Mutations in a minibinder designed against thiamine phosphate synthase

The target was thiamine phosphate synthase from Sphingobacterium, an enzyme of vitamin B1 biosynthesis. The sequence used may represent one domain of the protein.

Target sequence: MIVIISEQVVENEIETMRQLLQHDILLHIRRPFISPSEFESFTKELGTEYLDRLVVHQQHALAVKVGISRLHFNSSDRKNGLHLKYQETSTCSTSTHSIAEFNSLGAYWSYAFLSPIYPSISKQGYGLGNAVLKDLPQRTNHSCKLIALGGIHKDIIQEALDAGADDVAMLGSIWQAKDPVSYLESCLSKVEL

Starting binder sequence: NEEEEQERIRREFEREMREFEEFMKKMEEEAAKKSGEDQEKMEEQIFRIGSGMLDEIYFKYFD

A model of the two together, with the target as the first chain:
Amino acid sequence: MIVIISEQVVENEIETMRQLLQHDILLHIRRPFISPSEFESFTKELGTEYLDRLVVHQQHALAVKVGISRLHFNSSDRKNGLHLKYQETSTCSTSTHSIAEFNSLGAYWSYAFLSPIYPSISKQGYGLGNAVLKDLPQRTNHSCKLIALGGIHKDIIQEALDAGADDVAMLGSIWQAKDPVSYLESCLSKVEL
Amino acid sequence: NEEEEQERIRREFEREMREFEEFMKKMEEEAAKKSGEDQEKMEEQIFRIGSGMLDEIYFKYFD
Repeated sequence: MIVIISEQVVENEIETMRQLLQHDILLHIRRPFISPSEFESFTKELGTEYLDRLVVHQQHALAVKVGISRLHFNSSDRKNGLHLKYQETSTCSTSTHSIAEFNSLGAYWSYAFLSPIYPSISKQGYGLGNAVLKDLPQRTNHSCKLIALGGIHKDIIQEALDAGADDVAMLGSIWQAKDPVSYLESCLSKVEL
Repeated sequence: NEEEEQERIRREFEREMREFEEFMKKMEEEAAKKSGEDQEKMEEQIFRIGSGMLDEIYFKYFD
């Protein structure tokens, strides 16, 4: 199970993150506007015992310097080769937006997001006509784990796994929940990994 | 320049988040007018809609 942190700072987020990390999850730190000093402060506040379960989207060089070995490179970062200088020092993940793009990934990538699994309600009606979910049977790449992302909530986790995803990543449902930790716990009871 | 573009993206994201929060408040107010099982069904639908909208906003601005 993967949790992506909220882009906006939430009340008591450090303690909430520590509580989430009591479970066997990876926590993706995606803060596009984070400064180097804010990043250093965040990692110190969270605690060094959690660094091996963080996956960092920004401040890659600083992340490695402070002992974080898991880095994420979005599709633009990958296209530009930003991951290449971290091949010997880091475990890397990336993002993809079609099954064809996912199938093209090399074994270098530990896992990749496939998103959006469910289309936005404003465009397509919620959960209907999701071409990305229907494309999962076209998967040919098994050297990279496939992580379903986008519209994931408690009641569809098993559907995503049954369709061929190796795991799921959650964002909006976790942080919209009144108690993110309890919501994660209910989601974990539905995963048979 | 990149600093001005990043600040524009931040302002647009913050505006969409405020609009999302206003939409969610209105939907929750409508659910509060219902009772029993009808209220629970509407609250569940609101949660699913809101979770999907939040994911979409984040994907739009932060791949």

The site consisted mostly of loops, with contributions from strands and helices. It included target residues Glu7, Gln8 and Arg30 to Phe33, the stretch from Ser115 to Ile121, a glycine-rich loop from Leu149 to His153, and a surface formed by Leu171 to Ala177 and Tyr183. The 63-residue binder made most of its contacts through its second helix and the terminal Asp63, while its first helix lay against target Glu7, Gln8 and Phe33. All structures and changes in binding described here were computed, not measured.

The first design carried I49V. Binder Ile49, in the second helix, had packed against target Ile121. Predicted affinity was essentially unchanged, and the starting sequence remained the best design so far. Valine kept the contact with Ile121, which suggested that a slightly shorter branched side chain could serve the same purpose.

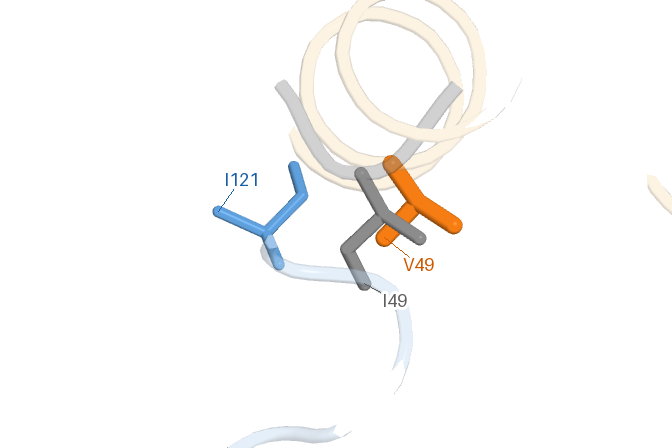
I49V beside target Ile121, with the old side chain in gray, the new one in orange and target residues in blue. Here and below, any dashes link polar atoms that lie close in one sampled model; the description keeps to bonds found in a majority of the models.

The mutation F20L replaced a phenylalanine in the first helix that only grazed target Gln176. It was predicted to be harmless but offered no advantage, and it was not kept. Leu20 made no lasting contact with the target, so the aromatic ring had probably contributed little to this interface.

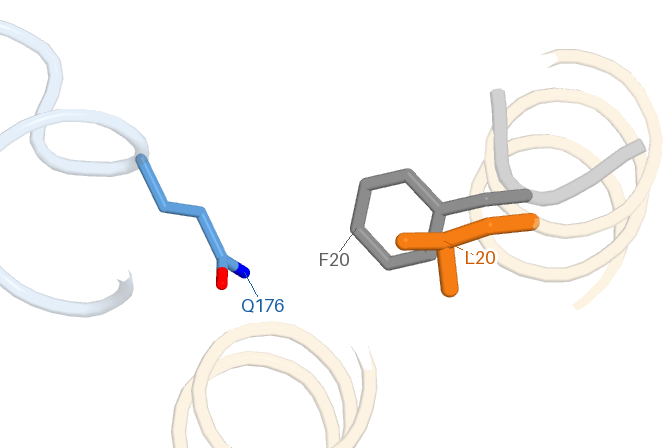
F20L and target Gln176.

G52E and L54H were introduced together in the second helix. Binder Gly52 had no persistent target contact, and Leu54 had rested on target Gly172. The calculation neither favored nor disfavored the pair, and the starting sequence was retained. Glu52 packed against target Ser120, and His54 against Leu171 and Gly172, while binder Phe13 and Met17 lost contact with target Gln8. Gains along one helix may have offset losses along the other, although the effects of the two mutations could not be separated.

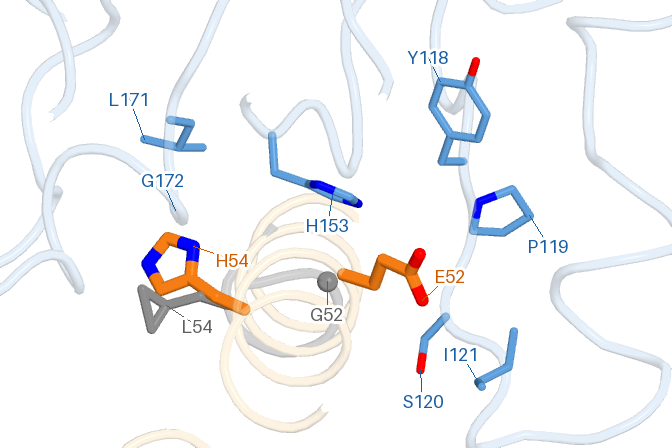
G52E and L54H near target Tyr118 to Ile121, His153, Leu171 and Gly172.

In the next design, Y58G removed a large side chain from the second helix. Binder Tyr58 had formed a hydrogen bond with target Ser6 and packed against Glu7 and Leu171. Predicted affinity rose sharply, and this became the best design so far. Gly58 only brushed target Glu7 and Arg30, but hydrogen bonds appeared elsewhere: from binder Arg48 to target His153, from the backbone of binder Phe62 to target Asn74, and from binder Asp63 to target Ser95. Glycine usually destabilizes a helix and offers almost no packing surface, so the gain probably came from the space it freed. Despite its own contacts, the tyrosine may have kept the end of the helix from settling into the site.

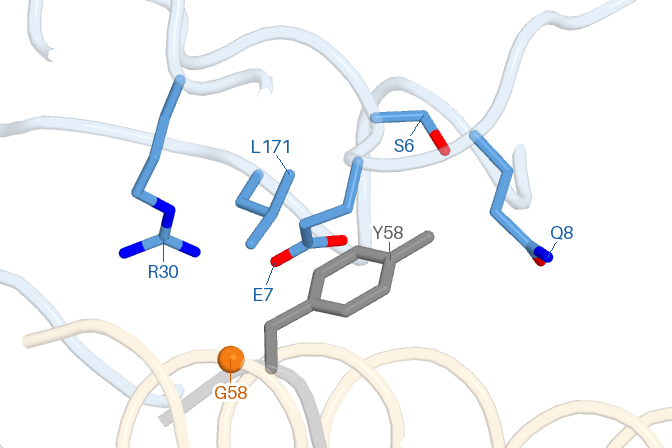
Y58G with target Ser6, Glu7, Gln8, Arg30 and Leu171.

G52Y and D63E were then added to the Y58G background. Binder Gly52 lay at the margin of target Ser120, and Asp63 was hydrogen-bonded to target Ser95 and Ser115. The resulting design was expected to be a weaker binder and was set aside. Tyr52 packed against target Pro119, Ser120, Ile121 and Gly151 and bonded to the Ser120 backbone. Glu63 kept the bond to Ser95 but not to Ser115, formed a salt bridge with target Arg30, and bonded through its backbone to Ser75 and His97. These extensive contacts did not explain the outcome, and either mutation could have been responsible.

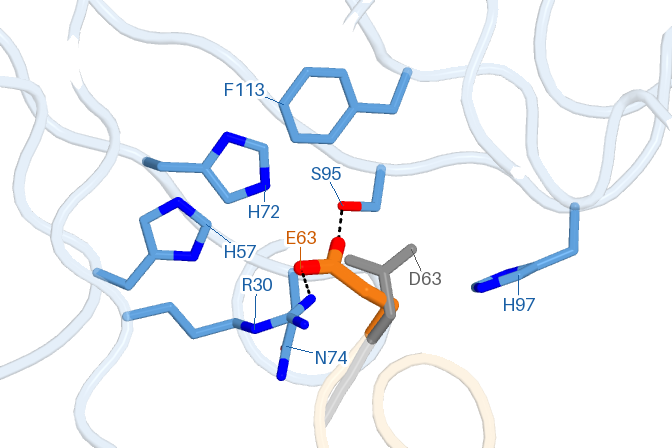
D63E among target Arg30, His57, His72, Asn74, Ser95, His97 and Phe113.

D63Y changed the terminal residue alone, replacing the aspartate that bonded to target Ser95 and Ser115 with an uncharged aromatic residue. It was predicted to impair binding severely and was dropped. No reliable bound arrangement was obtained, so its contacts could not be assessed. A plausible reading was that this polar recess, near the positive charge of target Arg30, suited a compact acidic side chain. That would also fit the preceding result with the longer glutamate, though that design had carried a second mutation.

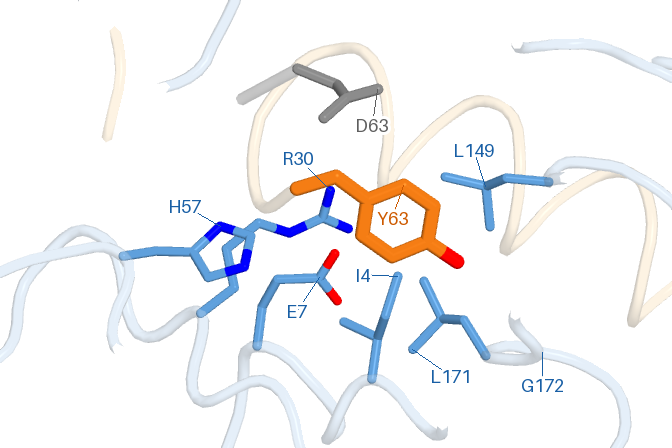
D63Y laid onto the earlier design's pose, with target Ile4, Glu7, Arg30, His57, Leu149, Leu171 and Gly172.

The mutation F13L altered a first-helix residue whose ring had packed against target Glu7 and Gln8. The calculation disfavored it, leaving the Y58G design in place. Leu13 made only glancing contact with Glu7, Gln8 and Phe33, and binder Asp63 lost its hydrogen bond to target Ser115. Leucine was probably too small to cover the surface that the flat ring had occupied.

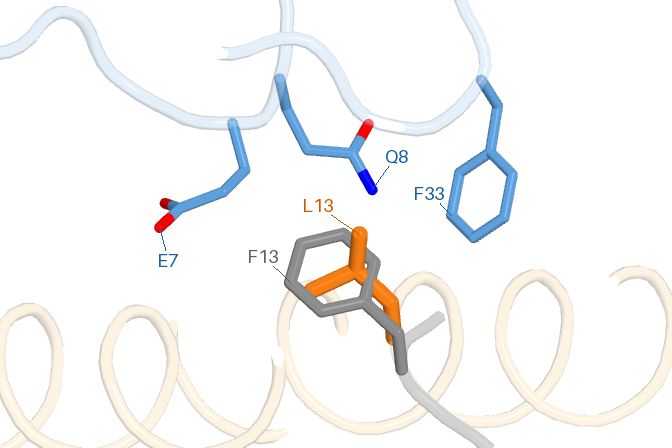
F13L facing target Glu7, Gln8 and Phe33.

Another design combined E21R in the first helix with S51G in the second. Binder Glu21 had made no sustained contact with the target, whereas Ser51 had packed against target Gly172 and Ser173. Together the mutations were predicted to improve binding, and both joined Y58G in the best design so far. Arg21 formed a hydrogen bond with target Gln8, and the backbones of binder Gly51 and Phe47 bonded to target Gln176. In exchange, binder Met17 no longer packed on Gln8, and the hydrogen bonds from binder Arg48 to His153 and from Asp63 to Ser115 were lost. The long arginine may have supplied reach, and the glycine may have let the helix approach Gln176, but neither mutation was tested alone.

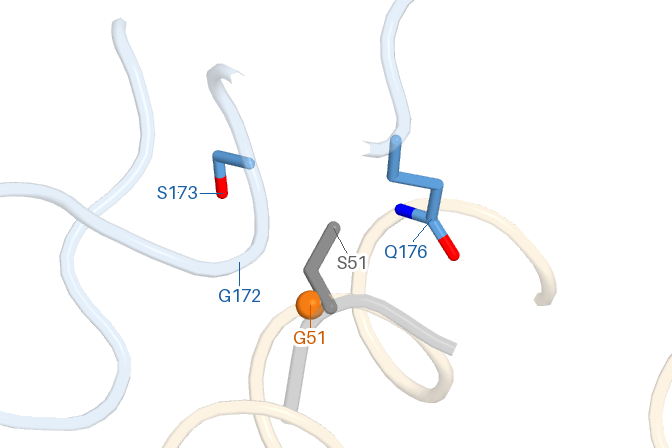
S51G next to target Gly172, Ser173 and Gln176.

M53H exchanged a second-helix methionine that had packed against target Ser122. Predicted affinity fell, and the mutation was discarded. His53 made only slight contact with target Ile121. At the end of the binder, Phe62 lost its backbone hydrogen bond to target Asn74, and Asp63 gave up its bond to Ser95 for contacts with Asn74 and the Ser75 backbone. The rigid, polar ring may have fitted this loop less well than the flexible methionine, shifting the helix as a result.

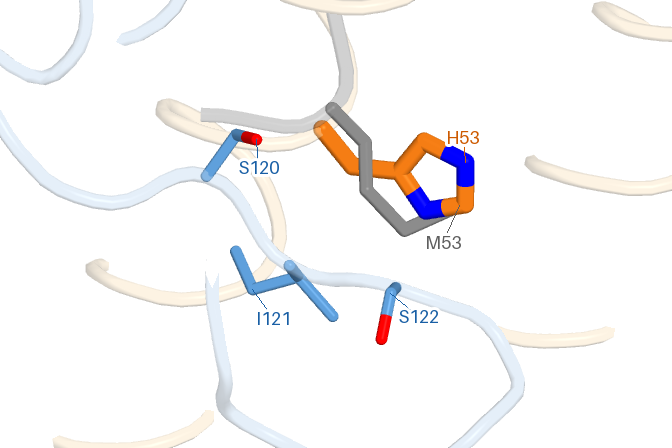
M53H alongside target Ser120, Ile121 and Ser122.

E16N removed a negative charge from the first helix, where binder Glu16 had no regular target partner. The design was expected to bind about as well as the best design so far and did not replace it. Asn16 scarcely reached target Gln124, and a backbone hydrogen bond appeared between binder Asp63 and target Ser75. Position 16 seemed too peripheral for this exchange to matter.

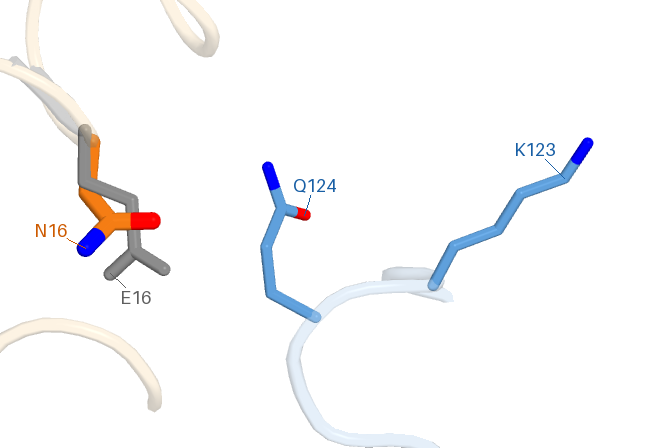
E16N near target Lys123 and Gln124.

F47Y added a hydroxyl group to a ring in the second helix. Binder Phe47 had packed against target Ser173, Gln176, Ala177 and Tyr183, with its backbone bonded to Gln176. The mutation was predicted to be harmful and was not adopted. Tyr47 retained only a marginal contact with Gln176, and binder Gly51 lost its backbone bond to that residue, although binder Phe20 and Leu54 now packed against it. The patch apparently suited a fully nonpolar ring, perhaps because the hydroxyl lacked room or a partner to compensate for its burial.

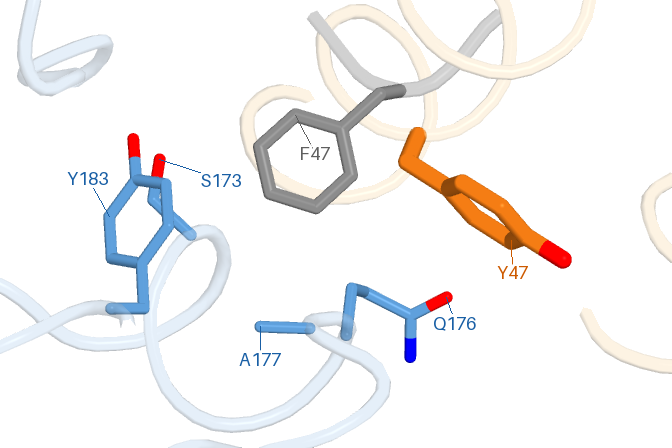
F47Y with target Ser173, Gln176, Ala177 and Tyr183.

Farther along the same helix, F59I replaced a phenylalanine that had lain against target Ser115, Pro116, Leu149 and Gly150. This design was favored by the calculation and became the best design so far. Ile59 kept the contacts with Ser115, Pro116 and Leu149 but no longer reached Gly150. Binder Asp63 regained its hydrogen bond to Ser115 and formed a backbone bond with target Ser75. The smaller side chain probably preserved the useful hydrophobic packing while allowing the terminus to seat more closely.

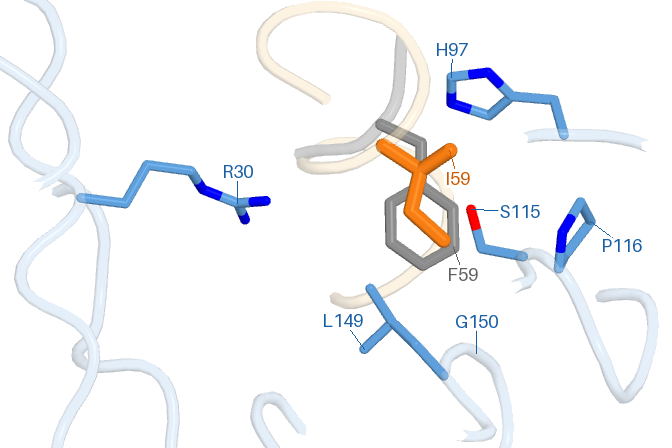
F59I among target Arg30, His97, Ser115, Pro116, Leu149 and Gly150.

R48K exchanged one basic residue for another where binder Arg48 had packed against target His153. Predicted affinity held about level, and arginine was retained. Lys48 also packed against His153 and formed a salt bridge with target Asp155. The added charge pair brought no evident benefit, possibly because competition from water weakens such interactions at the edge of an interface.

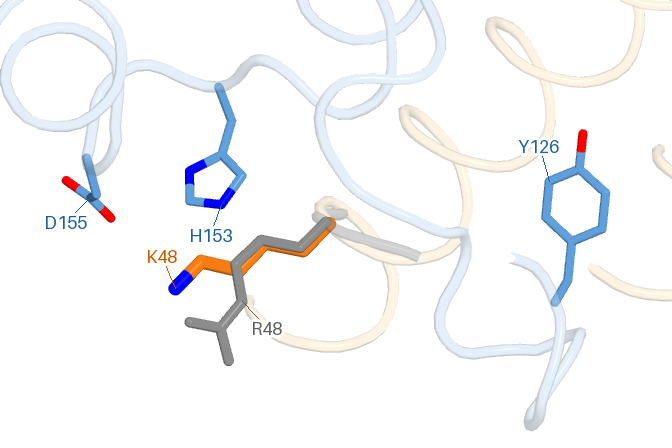
R48K with target Tyr126, His153 and Asp155.

F47Q and F62V together removed aromatic rings from both ends of the second helix's contact surface. Binder Phe47 had covered target Ser173, Gln176, Ala177 and Tyr183, and Phe62 had packed against target Glu7, Arg30, Pro32 and Phe33. This design was expected to be a much weaker binder and was rejected. Gln47 touched only Gln176, and the backbone bonds from binder positions 47 and 51 to that residue were lost. Val62 still contacted Arg30 and Pro32 and kept its backbone bond to Asn74, but it fell short of Glu7 and Phe33. Reduced packing at both positions was the likely cause. The earlier F47Y result supported a role for position 47, whereas the cost of F62V alone remained unknown.

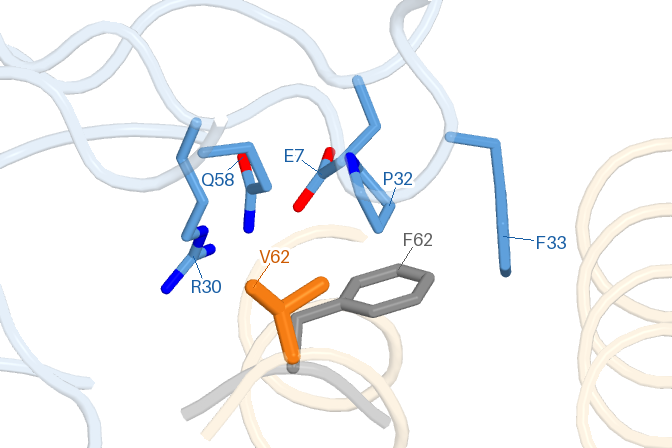
F62V with target Glu7, Arg30, Pro32, Phe33 and Gln58.

E56Y and K60R were also examined as a pair in the second helix. Binder Glu56 had packed against target Ser120, and Lys60 had no consistent contact. The pair was predicted to be neutral and was not carried forward. Tyr56 packed against target Pro116, Pro119 and Ser120 and bonded to the backbones of Tyr118 and Ser120, while Arg60 packed against and hydrogen-bonded to target Tyr126. The contacts alone did not explain why this larger interface produced no predicted gain.

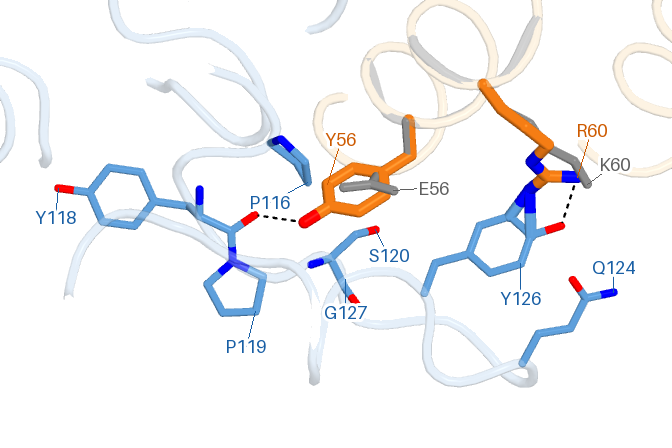
E56Y and K60R beside target Pro116, Tyr118 to Ser120, Gln124, Tyr126 and Gly127.

The best design overall carried E21R, S51G, Y58G and F59I. Its interface was modelled with confidence, and it was expected to be a much stronger binder than the starting design.

Final binder sequence: NEEEEQERIRREFEREMREFREFMKKMEEEAAKKSGEDQEKMEEQIFRIGGGMLDEIGIKYFD

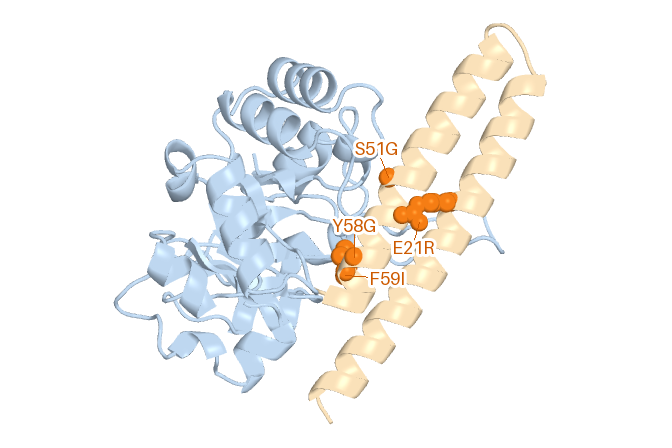
The whole final complex, with the target in pale blue, the binder in pale orange and the side chains that differ from the start as orange spheres.

Taken together, the predictions favored a closely seated second helix with a phenylalanine at each end of its contact surface: binder Phe47 against target Ser173, Gln176, Ala177 and Tyr183, and Phe62, whose role was less directly tested, against Glu7, Arg30, Pro32 and Phe33. Between them, the calculation preferred glycine at binder position 58, a compact hydrophobic residue at 59 and methionine over histidine at 53. Glycine at 51 was favored in combination with arginine at 21. Binder Asp55, which was never varied, bonded to the backbones of target Gly151 and Gly172. The terminal position suited a short acidic side chain, with Asp63 engaging target Arg30, Ser75, Ser95 and Ser115, and the first helix benefited from an aromatic ring at 13 against target Glu7 and Gln8.

Binder positions 16, 20, 48 and 49 tolerated the modest substitutions tried, and added contacts along the target loop around Ser120 brought no predicted gain. The predictions argued against tyrosine at 58 or 63, a polar group at 47 and a smaller side chain at 13. At this site they favored keeping the aromatic anchors while trimming the bulk between them.